Client: A methionine on one of this cupin's strands sits amid the residues my nanobody covers. Here are both chains, each numbered sequentially rather than by an antibody scheme.

Target: MQCVELNPVGNFDPWEQKMIDELFHQEISPSLGGRLVFENESVKLWDIKLIPGERIPFRKHFTNFSCVCTTGGLTLTRSGNGKISMVKINPGDTEYFEFEGKNHIYDLENIGEESILINILEYKKNNIGKQLLFSD

Starting nanobody: QVQLQESGGGLVQPGGSLRLSCAASGSTFSILVMGWYRQTPGNQRELVATIIVGDRTFYADSLKGRFTISRENAENTVYLQMNSLKPEDTAIYYCKYVQFLDNQPPEEYWGQGTQVTVSS

Modelled complex:
Amino acid sequence: MQCVELNPVGNFDPWEQKMIDELFHQEISPSLGGRLVFENESVKLWDIKLIPGERIPFRKHFTNFSCVCTTGGLTLTRSGNGKISMVKINPGDTEYFEFEGKNHIYDLENIGEESILINILEYKKNNIGKQLLFSD
Amino acid sequence: QVQLQESGGGLVQPGGSLRLSCAASGSTFSILVMGWYRQTPGNQRELVATIIVGDRTFYADSLKGRFTISRENAENTVYLQMNSLKPEDTAIYYCKYVQFLDNQPPEEYWGQGTQVTVSS
């Protein structure tokens, strides 16, 4: 996975106004996005297909998750801190994201010529059975 | 490898216009990211404009409406049209090209810079 930051010195400086408006003036979804394909008491599995030109709007996340991009792709991602980056994803690239008690807000846009397929395994914060047995 | 040739800089009066060009040459060409940056003495290079795949463009907010980045079809050349120039636009303008490589960090290529001076 290869990342190039497009604005090395300024926050939000090169952003399109509609993206600034979405980030600051609209409600941000807590969903990781995509289609829910499996769920049990421990995990959710999400399936994302992002066709050329398609964008997943800003989302914030509160959970740990892993993802794999089976196709690879070329993407643009904006972060809630004002960064905007181009990311080239190799087929099979895998990442793990850990929730650190802060919301991370970002979007994802397919700027390549081919569809991007991403599978997300989201880890629920609580094991419901264990939480019911847990006592402080 | 990749070489960048900038041209079009010079001296201009306030309110004037200039068109910078950057021609890229070399063995591997896919224009995924090209852009213009500028630098004044004692400061870091700052973004002016970037054009990416699909002719998507990004501009520094203070320059919107005055500067336009574009590229020519079938040519490895990007342009920066600078209108309504102000003394604060005086800087060295650099062209940047980013080459994405398999299993390696992206390589960044910079031009030599072209001076733009806006003074009465």
């Amino acid at each position: 996975m290869q990342c190039v930051e497009l604005n090395p010195v300024g926050n939000f400086d090169p952003w399109e106004q509609k993206m600034i408006d979405e980030l600051f003036h609209q409600e941000i979804s807590p969903s990781l996005g995509g289609r829910l394909v499996f769920e049990n008491e421990s995990v959710k599995l999400w399936d994302i297909k992002l066709i050329p030109g398609e964008r997943i709007p800003f989302r914030k996340h509160f959970t740990n998750f892993s993802c794999v991009c089976t196709t690879g792709g070329l993407t643009l991602t904006r972060s809630g801190n004002g960064k905007i980056s181009m990311v080239k994803i190799n087929p099979g690239d895998t990442e793990y994201f850990e929730f650190e008690g802060k919301n991370h807000i970002y979007d994802l846009e397919n700027i390549g010529e081919e569809s991007i397929l991403i599978n997300i395994l989201e880890y629920k914060k609580n094991n419901i059975g264990k939480q019911l047995l847990f006592s402080d | 490898q990749v070489q960048l040739q900038e041209s079009g800089g010079g001296l201009v009066q306030p309110g004037g216009s200039l068109r910078l060009s950057c021609a890229a040459s070399g063995s591997t060409f896919s224009i995924l990211v090209m852009g213009w940056y500028r630098q004044t003495p004692g400061n870091q290079r700052e973004l002016v404009a970037t054009i990416i795949v699909g002719d998507r463009t990004f501009y520094a907010d203070s320059l919107k409406g005055r500067f336009t980045i574009s590229r020519e079809n079938a040519e490895n050349t990007v342009y920066l049209q600078m209108n309504s120039l102000k003394p604060e636009d005086t800087a060295i303008y650099y062209c940047k090209y980013v080459q994405f490589l398999d299993n390696q960090p992206p390589e960044e290529y910079w031009g030599q810079g072209t001076q733009v001076t806006v003074s009465s």

Consultant: That is the target's Met86, which both CDR2 and CDR3 reach. Every structure and outcome here is computed, with no affinity measured.

Client: What about Y59S with F100W? The nanobody's Tyr59 grazes target Asp13 and Pro14, and its Phe100 rests on Gln2, Val4, Met86 and Lys88.

Consultant: The pair is predicted to strengthen binding, making this design the current lead. Trp100 keeps those partners and adds target Cys3 and Val87, while Ser59 stays peripheral. The larger ring probably covers the patch better, though hydrogen bonds also shift elsewhere.

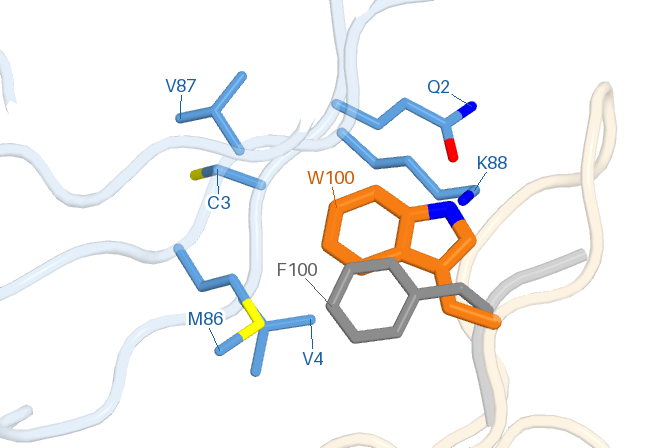
F100W beside target Gln2, Cys3, Val4, Met86, Val87 and Lys88, with the old side chain gray, the new one orange and the target blue. The close-ups each come from a single predicted structure, whose polar contacts are dashed; the discussion ignores those that don't recur across predictions.

Client: Next come L32A and F58N. Leu32 in CDR1 lies against target Leu74 and Met86, and Phe58 in CDR2 against Leu6, Leu76 and Ile84.

Consultant: They are expected to hurt badly. No reliable binding arrangement emerges. Both remove hydrophobic bulk facing hydrophobic residues, so either could be responsible.

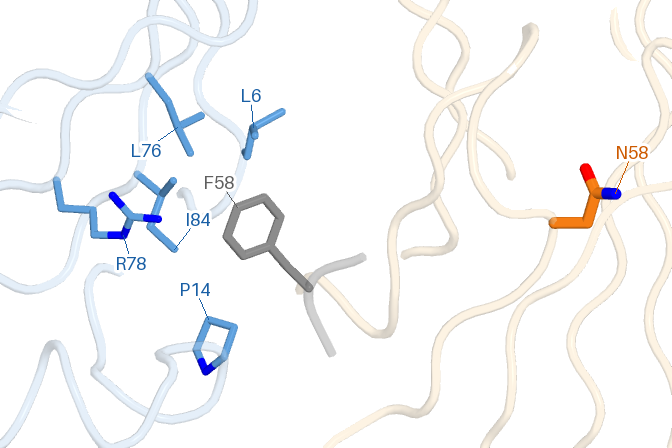
F58N laid onto the earlier design's pose, near target Leu6, Pro14, Leu76, Arg78 and Ile84.

Client: And V98I with W100F? Val98 touches target Val4, and Trp100 spans the patch around Met86.

Consultant: This design is expected to be a weaker binder. Ile98 still meets Val4, but Phe100 gives up Cys3 and Val87. That fits a preference for the larger ring, without clearing Ile98.

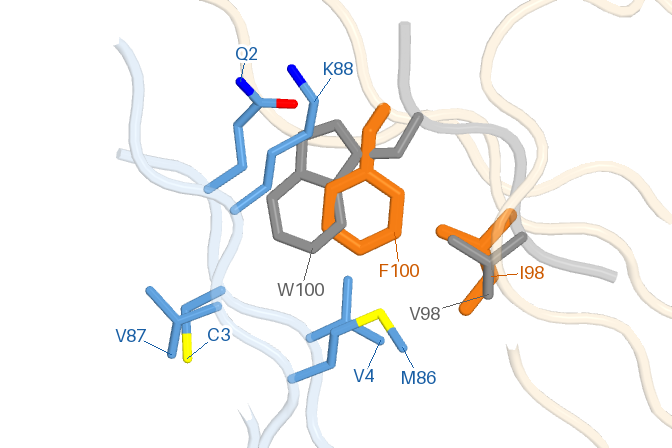
W100F and V98I with target Gln2, Cys3, Val4, Met86, Val87 and Lys88.

Client: Suppose we make F58Y and E108S. Phe58 sits on target Leu6, Leu76 and Ile84, while Glu108 only brushes Val4.

Consultant: Predicted binding weakens sharply, and the nanobody's placement becomes uncertain. Tyrosine's hydroxyl may suit that oily surface poorly, but losing the glutamate could also matter.

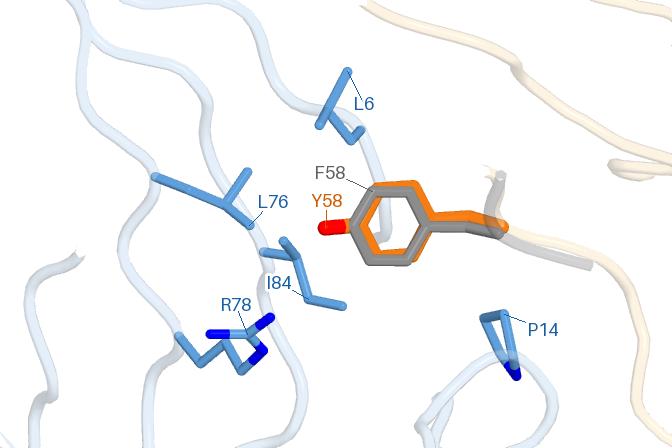
F58Y near target Leu6, Pro14, Leu76, Arg78 and Ile84.

Client: What does N103Y do alone? Asn103 in CDR3 makes a backbone hydrogen bond to target Asn90.

Consultant: It is predicted to be helpful and joins the current lead. Tyr103 keeps the bond and lays its ring against Asn90, and that added surface is the likely benefit.

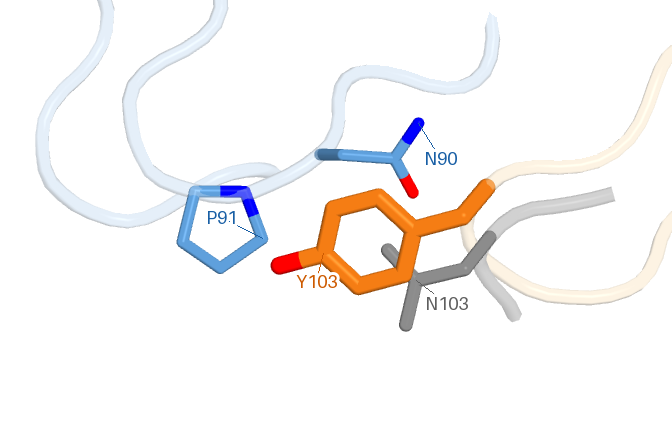
N103Y beside target Asn90 and Pro91.

Client: How about P105L? Pro105 hardly reaches target Gln2.

Consultant: The substitution is predicted to be harmless but no advance, so the current lead keeps proline. Leu105 does settle against Gln2, but covering more of this polar residue apparently adds little.

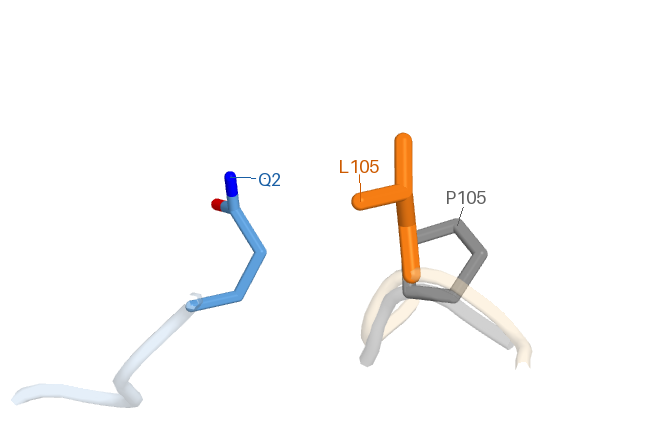
P105L beside target Gln2.

Client: Then R56N. Arg56 in CDR2 forms a salt bridge with target Glu109, though it also sits near the positive Arg78.

Consultant: That is expected to hurt a great deal. Asn56 finds no lasting partner, and the nanobody's Leu32 leaves Met86. The salt bridge seems to outweigh any repulsion from Arg78.

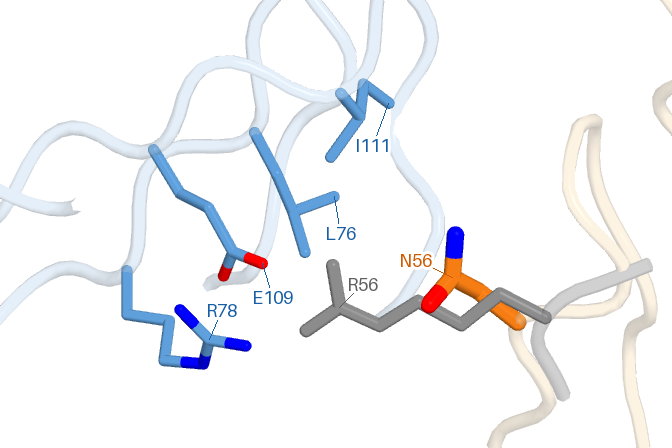
R56N with target Leu76, Arg78, Glu109 and Ile111.

Client: What of L32M with R56Y? Leu32 contacts target Leu74 and Met86, and Arg56 pairs with Glu109.

Consultant: Together they are predicted to be harmful. Met32 keeps only Leu74, while Tyr56 hydrogen-bonds to Glu109 and leans on Ile111. A neutral bond may be a poor replacement for the charge pair, though lost coverage of Met86 could contribute.

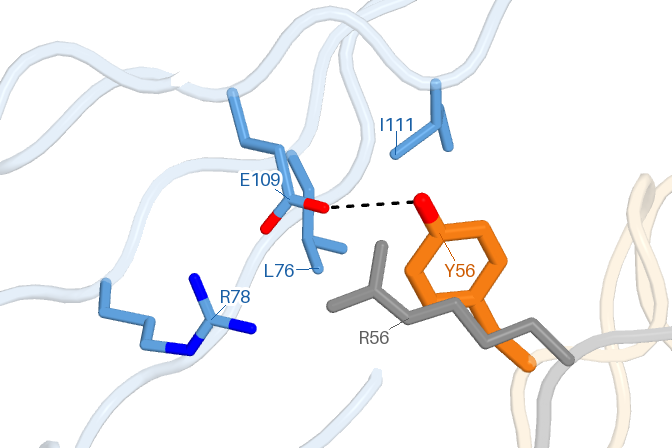
R56Y with target Leu76, Arg78, Glu109 and Ile111.

Client: Now T50H and G54R. Neither Thr50 nor Gly54 in CDR2 has a consistent target contact.

Consultant: These are expected to help, and both enter the current lead. His50 rests on target Leu6 and hydrogen-bonds to its backbone, while Arg54 bonds to the backbone of Ile111 and Gly112. Both plausibly gain by reaching groups the smaller residues could not, but the credit cannot be divided.

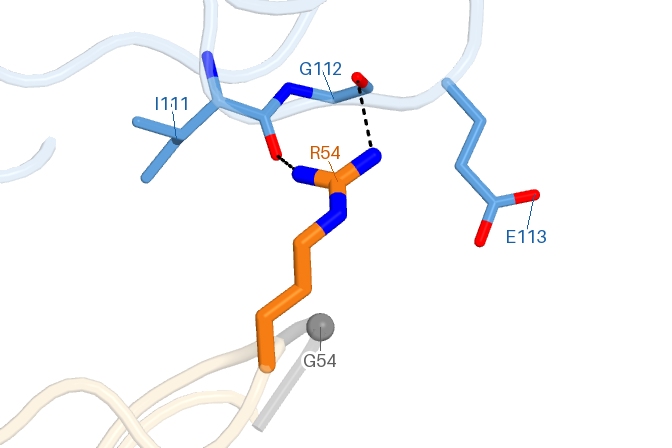
G54R beside target Ile111, Gly112 and Glu113.

Client: Consider I52F with R56K. Ile52 nestles among target Leu6, Leu76 and Met86, and Arg56 holds Glu109.

Consultant: The combination is predicted to weaken binding. Lys56 preserves the salt bridge, Phe52 keeps its partners, and both add Ile111. However, the nanobody's His50 loses its hydrogen bond, Val33 leaves Leu6 and Leu32 leaves Met86. The bulky ring may be displacing its neighbors.

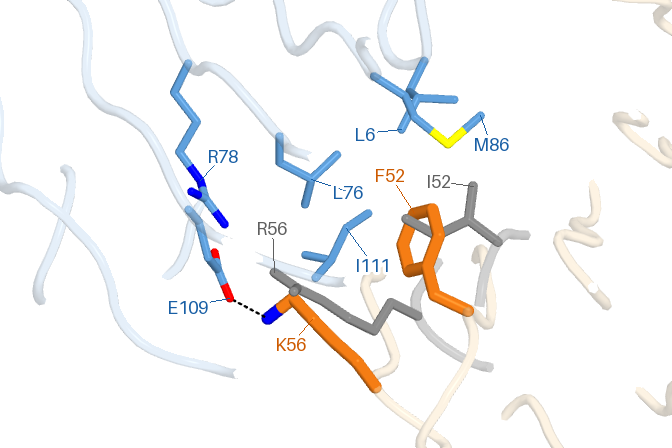
I52F and R56K with target Leu6, Leu76, Arg78, Met86, Glu109 and Ile111.

Client: What happens with H50T and S59Y? His50 bonds to and covers target Leu6, while Ser59 skims Pro14.

Consultant: The result is expected to be a weaker binder. Thr50 scarcely reaches Leu6, and the nanobody's Arg54 loses its bond to Ile111, although Tyr59 gains a backbone hydrogen bond to Asn11. This suggests His50 is useful, without isolating it.

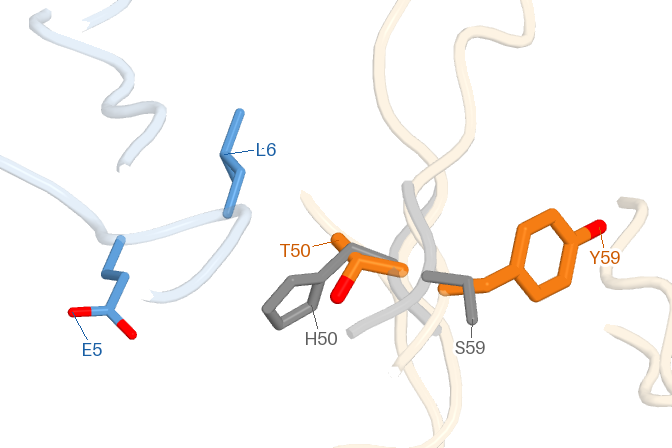
S59Y and H50T, with target Glu5 and Leu6.

Client: And W100Y plus D102L? Trp100 covers the Met86 patch, and Asp102 forms a salt bridge with target Lys88.

Consultant: They are expected to hurt. Tyr100 misses Cys3 and Val87, as phenylalanine does, and Leu102 only grazes Gln2 and Asn90. The smaller ring and the missing charge pair are both plausible causes.

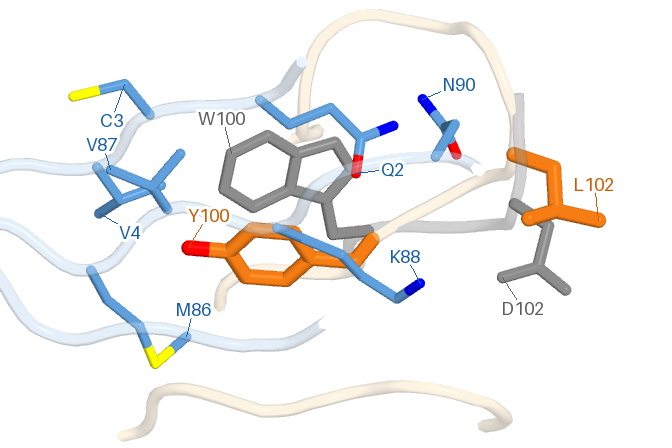
W100Y and D102L with target Gln2, Cys3, Val4, Met86, Val87, Lys88 and Asn90.

Client: Take I52T with K96M. Ile52 meets target Leu6, Leu76 and Met86, and Lys96 lightly touches Glu5.

Consultant: Weaker binding is predicted. Thr52 retains only Leu6, and Met96 makes no persistent contact. Threonine is probably too small and polar for this spot, though removing a positive charge near Glu5 may also cost something.

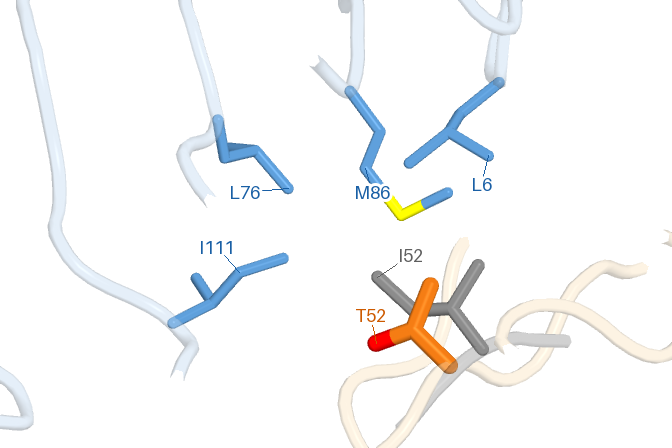
I52T with target Leu6, Leu76, Met86 and Ile111.

Client: What if I52F comes with R56Q? Again, Ile52 sits in the target's hydrophobic cluster and Arg56 pairs with Glu109.

Consultant: That is predicted to be very harmful. Phe52 trades Leu76 for Ile111, Gln56 merely brushes Asn110 and Ile111, and the nanobody's His50 again loses its bond. The Phe52 design with lysine suffers less, which points to the value of positive charge at 56.

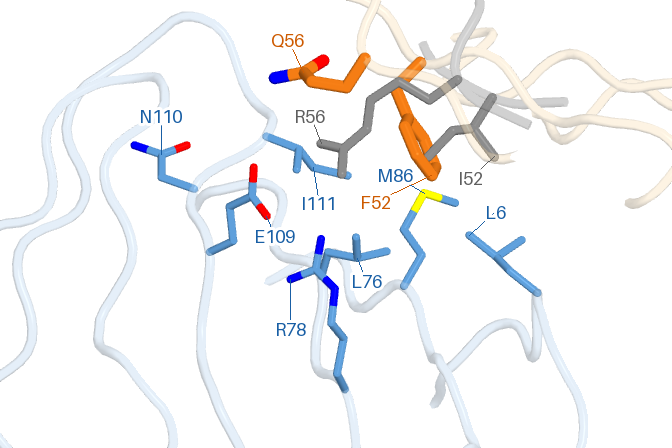
I52F and R56Q with target Leu6, Leu76, Arg78, Met86, Glu109, Asn110 and Ile111.

Client: How do K96N and P106N fare? Lys96 is at the fringe of target Glu5, and Pro106 lies on Gln2 and Val4.

Consultant: This design is expected to bind more weakly. Asn96 has no stable partner, and Asn106 keeps Gln2 but loses Val4. Proline may supply both a nonpolar surface and loop stiffness, though the lysine's share is unresolved.

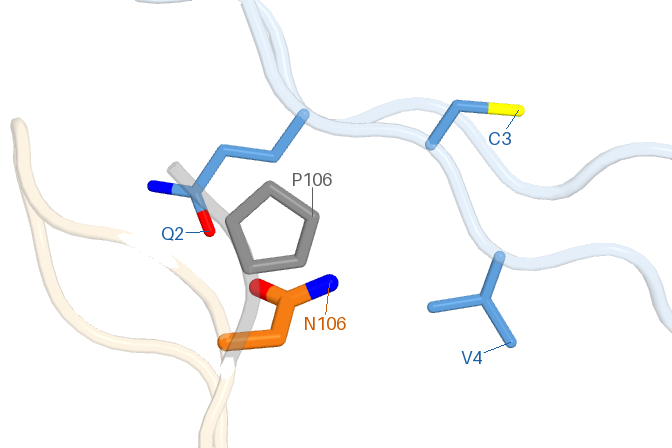
P106N beside target Gln2, Cys3 and Val4.

Client: What about R56Y with F58Y? Arg56 bridges to target Glu109, and Phe58 now rests on Leu6, Pro14 and Ile84.

Consultant: They are predicted to weaken binding greatly. Tyr56 touches Ile111 with no bond to Glu109, and Tyr58 loses Leu6. The likely trouble is giving up a charge pair and hydrophobic contact together.

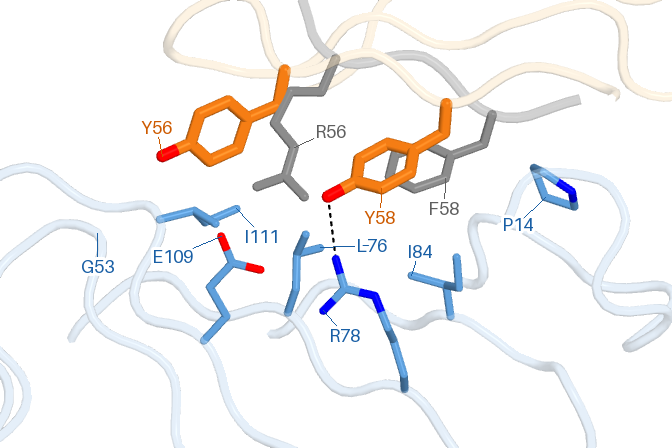
F58Y and R56Y with target Pro14, Gly53, Leu76, Arg78, Ile84, Glu109 and Ile111.

Client: And Y103H? Tyr103 lies against target Asn90 and makes a backbone hydrogen bond to it.

Consultant: It is expected to hurt. His103 loses the bond and only skims Gln2 and Asn90. Asparagine holds that bond too, so size alone is no explanation, and histidine may shift the loop.

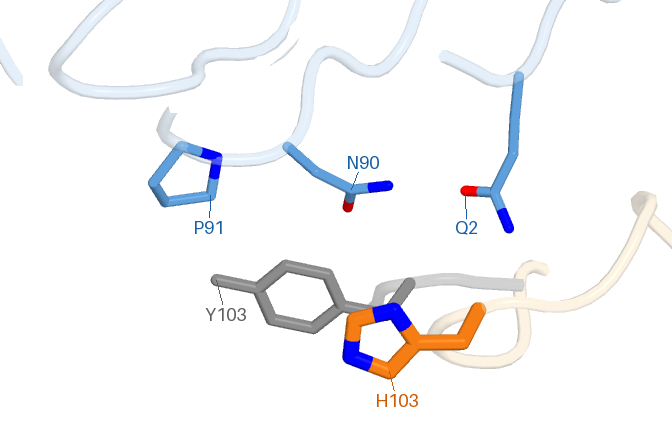
Y103H with target Gln2, Asn90 and Pro91.

Client: Which design comes out best overall?

Consultant: The current lead, carrying T50H, G54R, Y59S, F100W and N103Y. It is expected to be a far stronger binder than the starting nanobody, and its interface is modelled with confidence.

Final sequence: QVQLQESGGGLVQPGGSLRLSCAASGSTFSILVMGWYRQTPGNQRELVAHIIVRDRTFSADSLKGRFTISRENAENTVYLQMNSLKPEDTAIYYCKYVQWLDYQPPEEYWGQGTQVTVSS

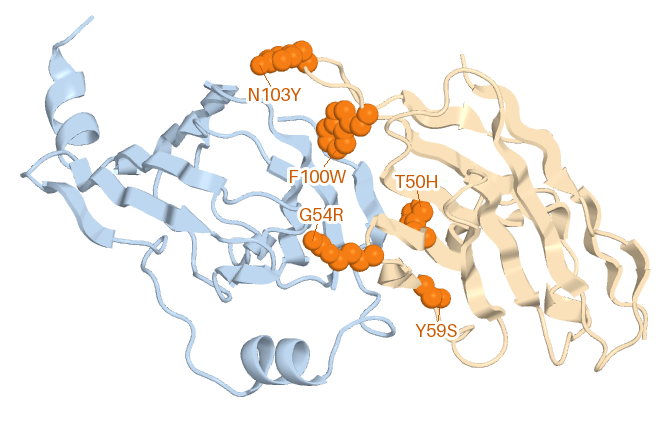
The final complex, with the target pale blue, the nanobody pale orange and side chains that differ from the start as orange spheres.

Client: So what does this target want from a binder?

Consultant: The predictions favor hydrophobic cover for its Leu6, Leu76, Ile84 and Met86, supplied by the nanobody's Leu32, Val33, Ile52 and Phe58. In CDR3 they favor the broad Trp100 ring over Val4 and Met86, Pro106 against Val4, and Tyr103 on Asn90. Around that core, they favor Arg56 opposite target Glu109, Asp102 opposite Lys88, and hydrogen bonds from His50 and Arg54 to the target's backbone.

They argue against neutral residues at 56, polar groups at 58, a bulkier or more polar residue at 52, and smaller rings at 100. The evidence is clearest at 56 and 103, where single substitutions change the predicted outcome. The other preferences are inferred from paired changes.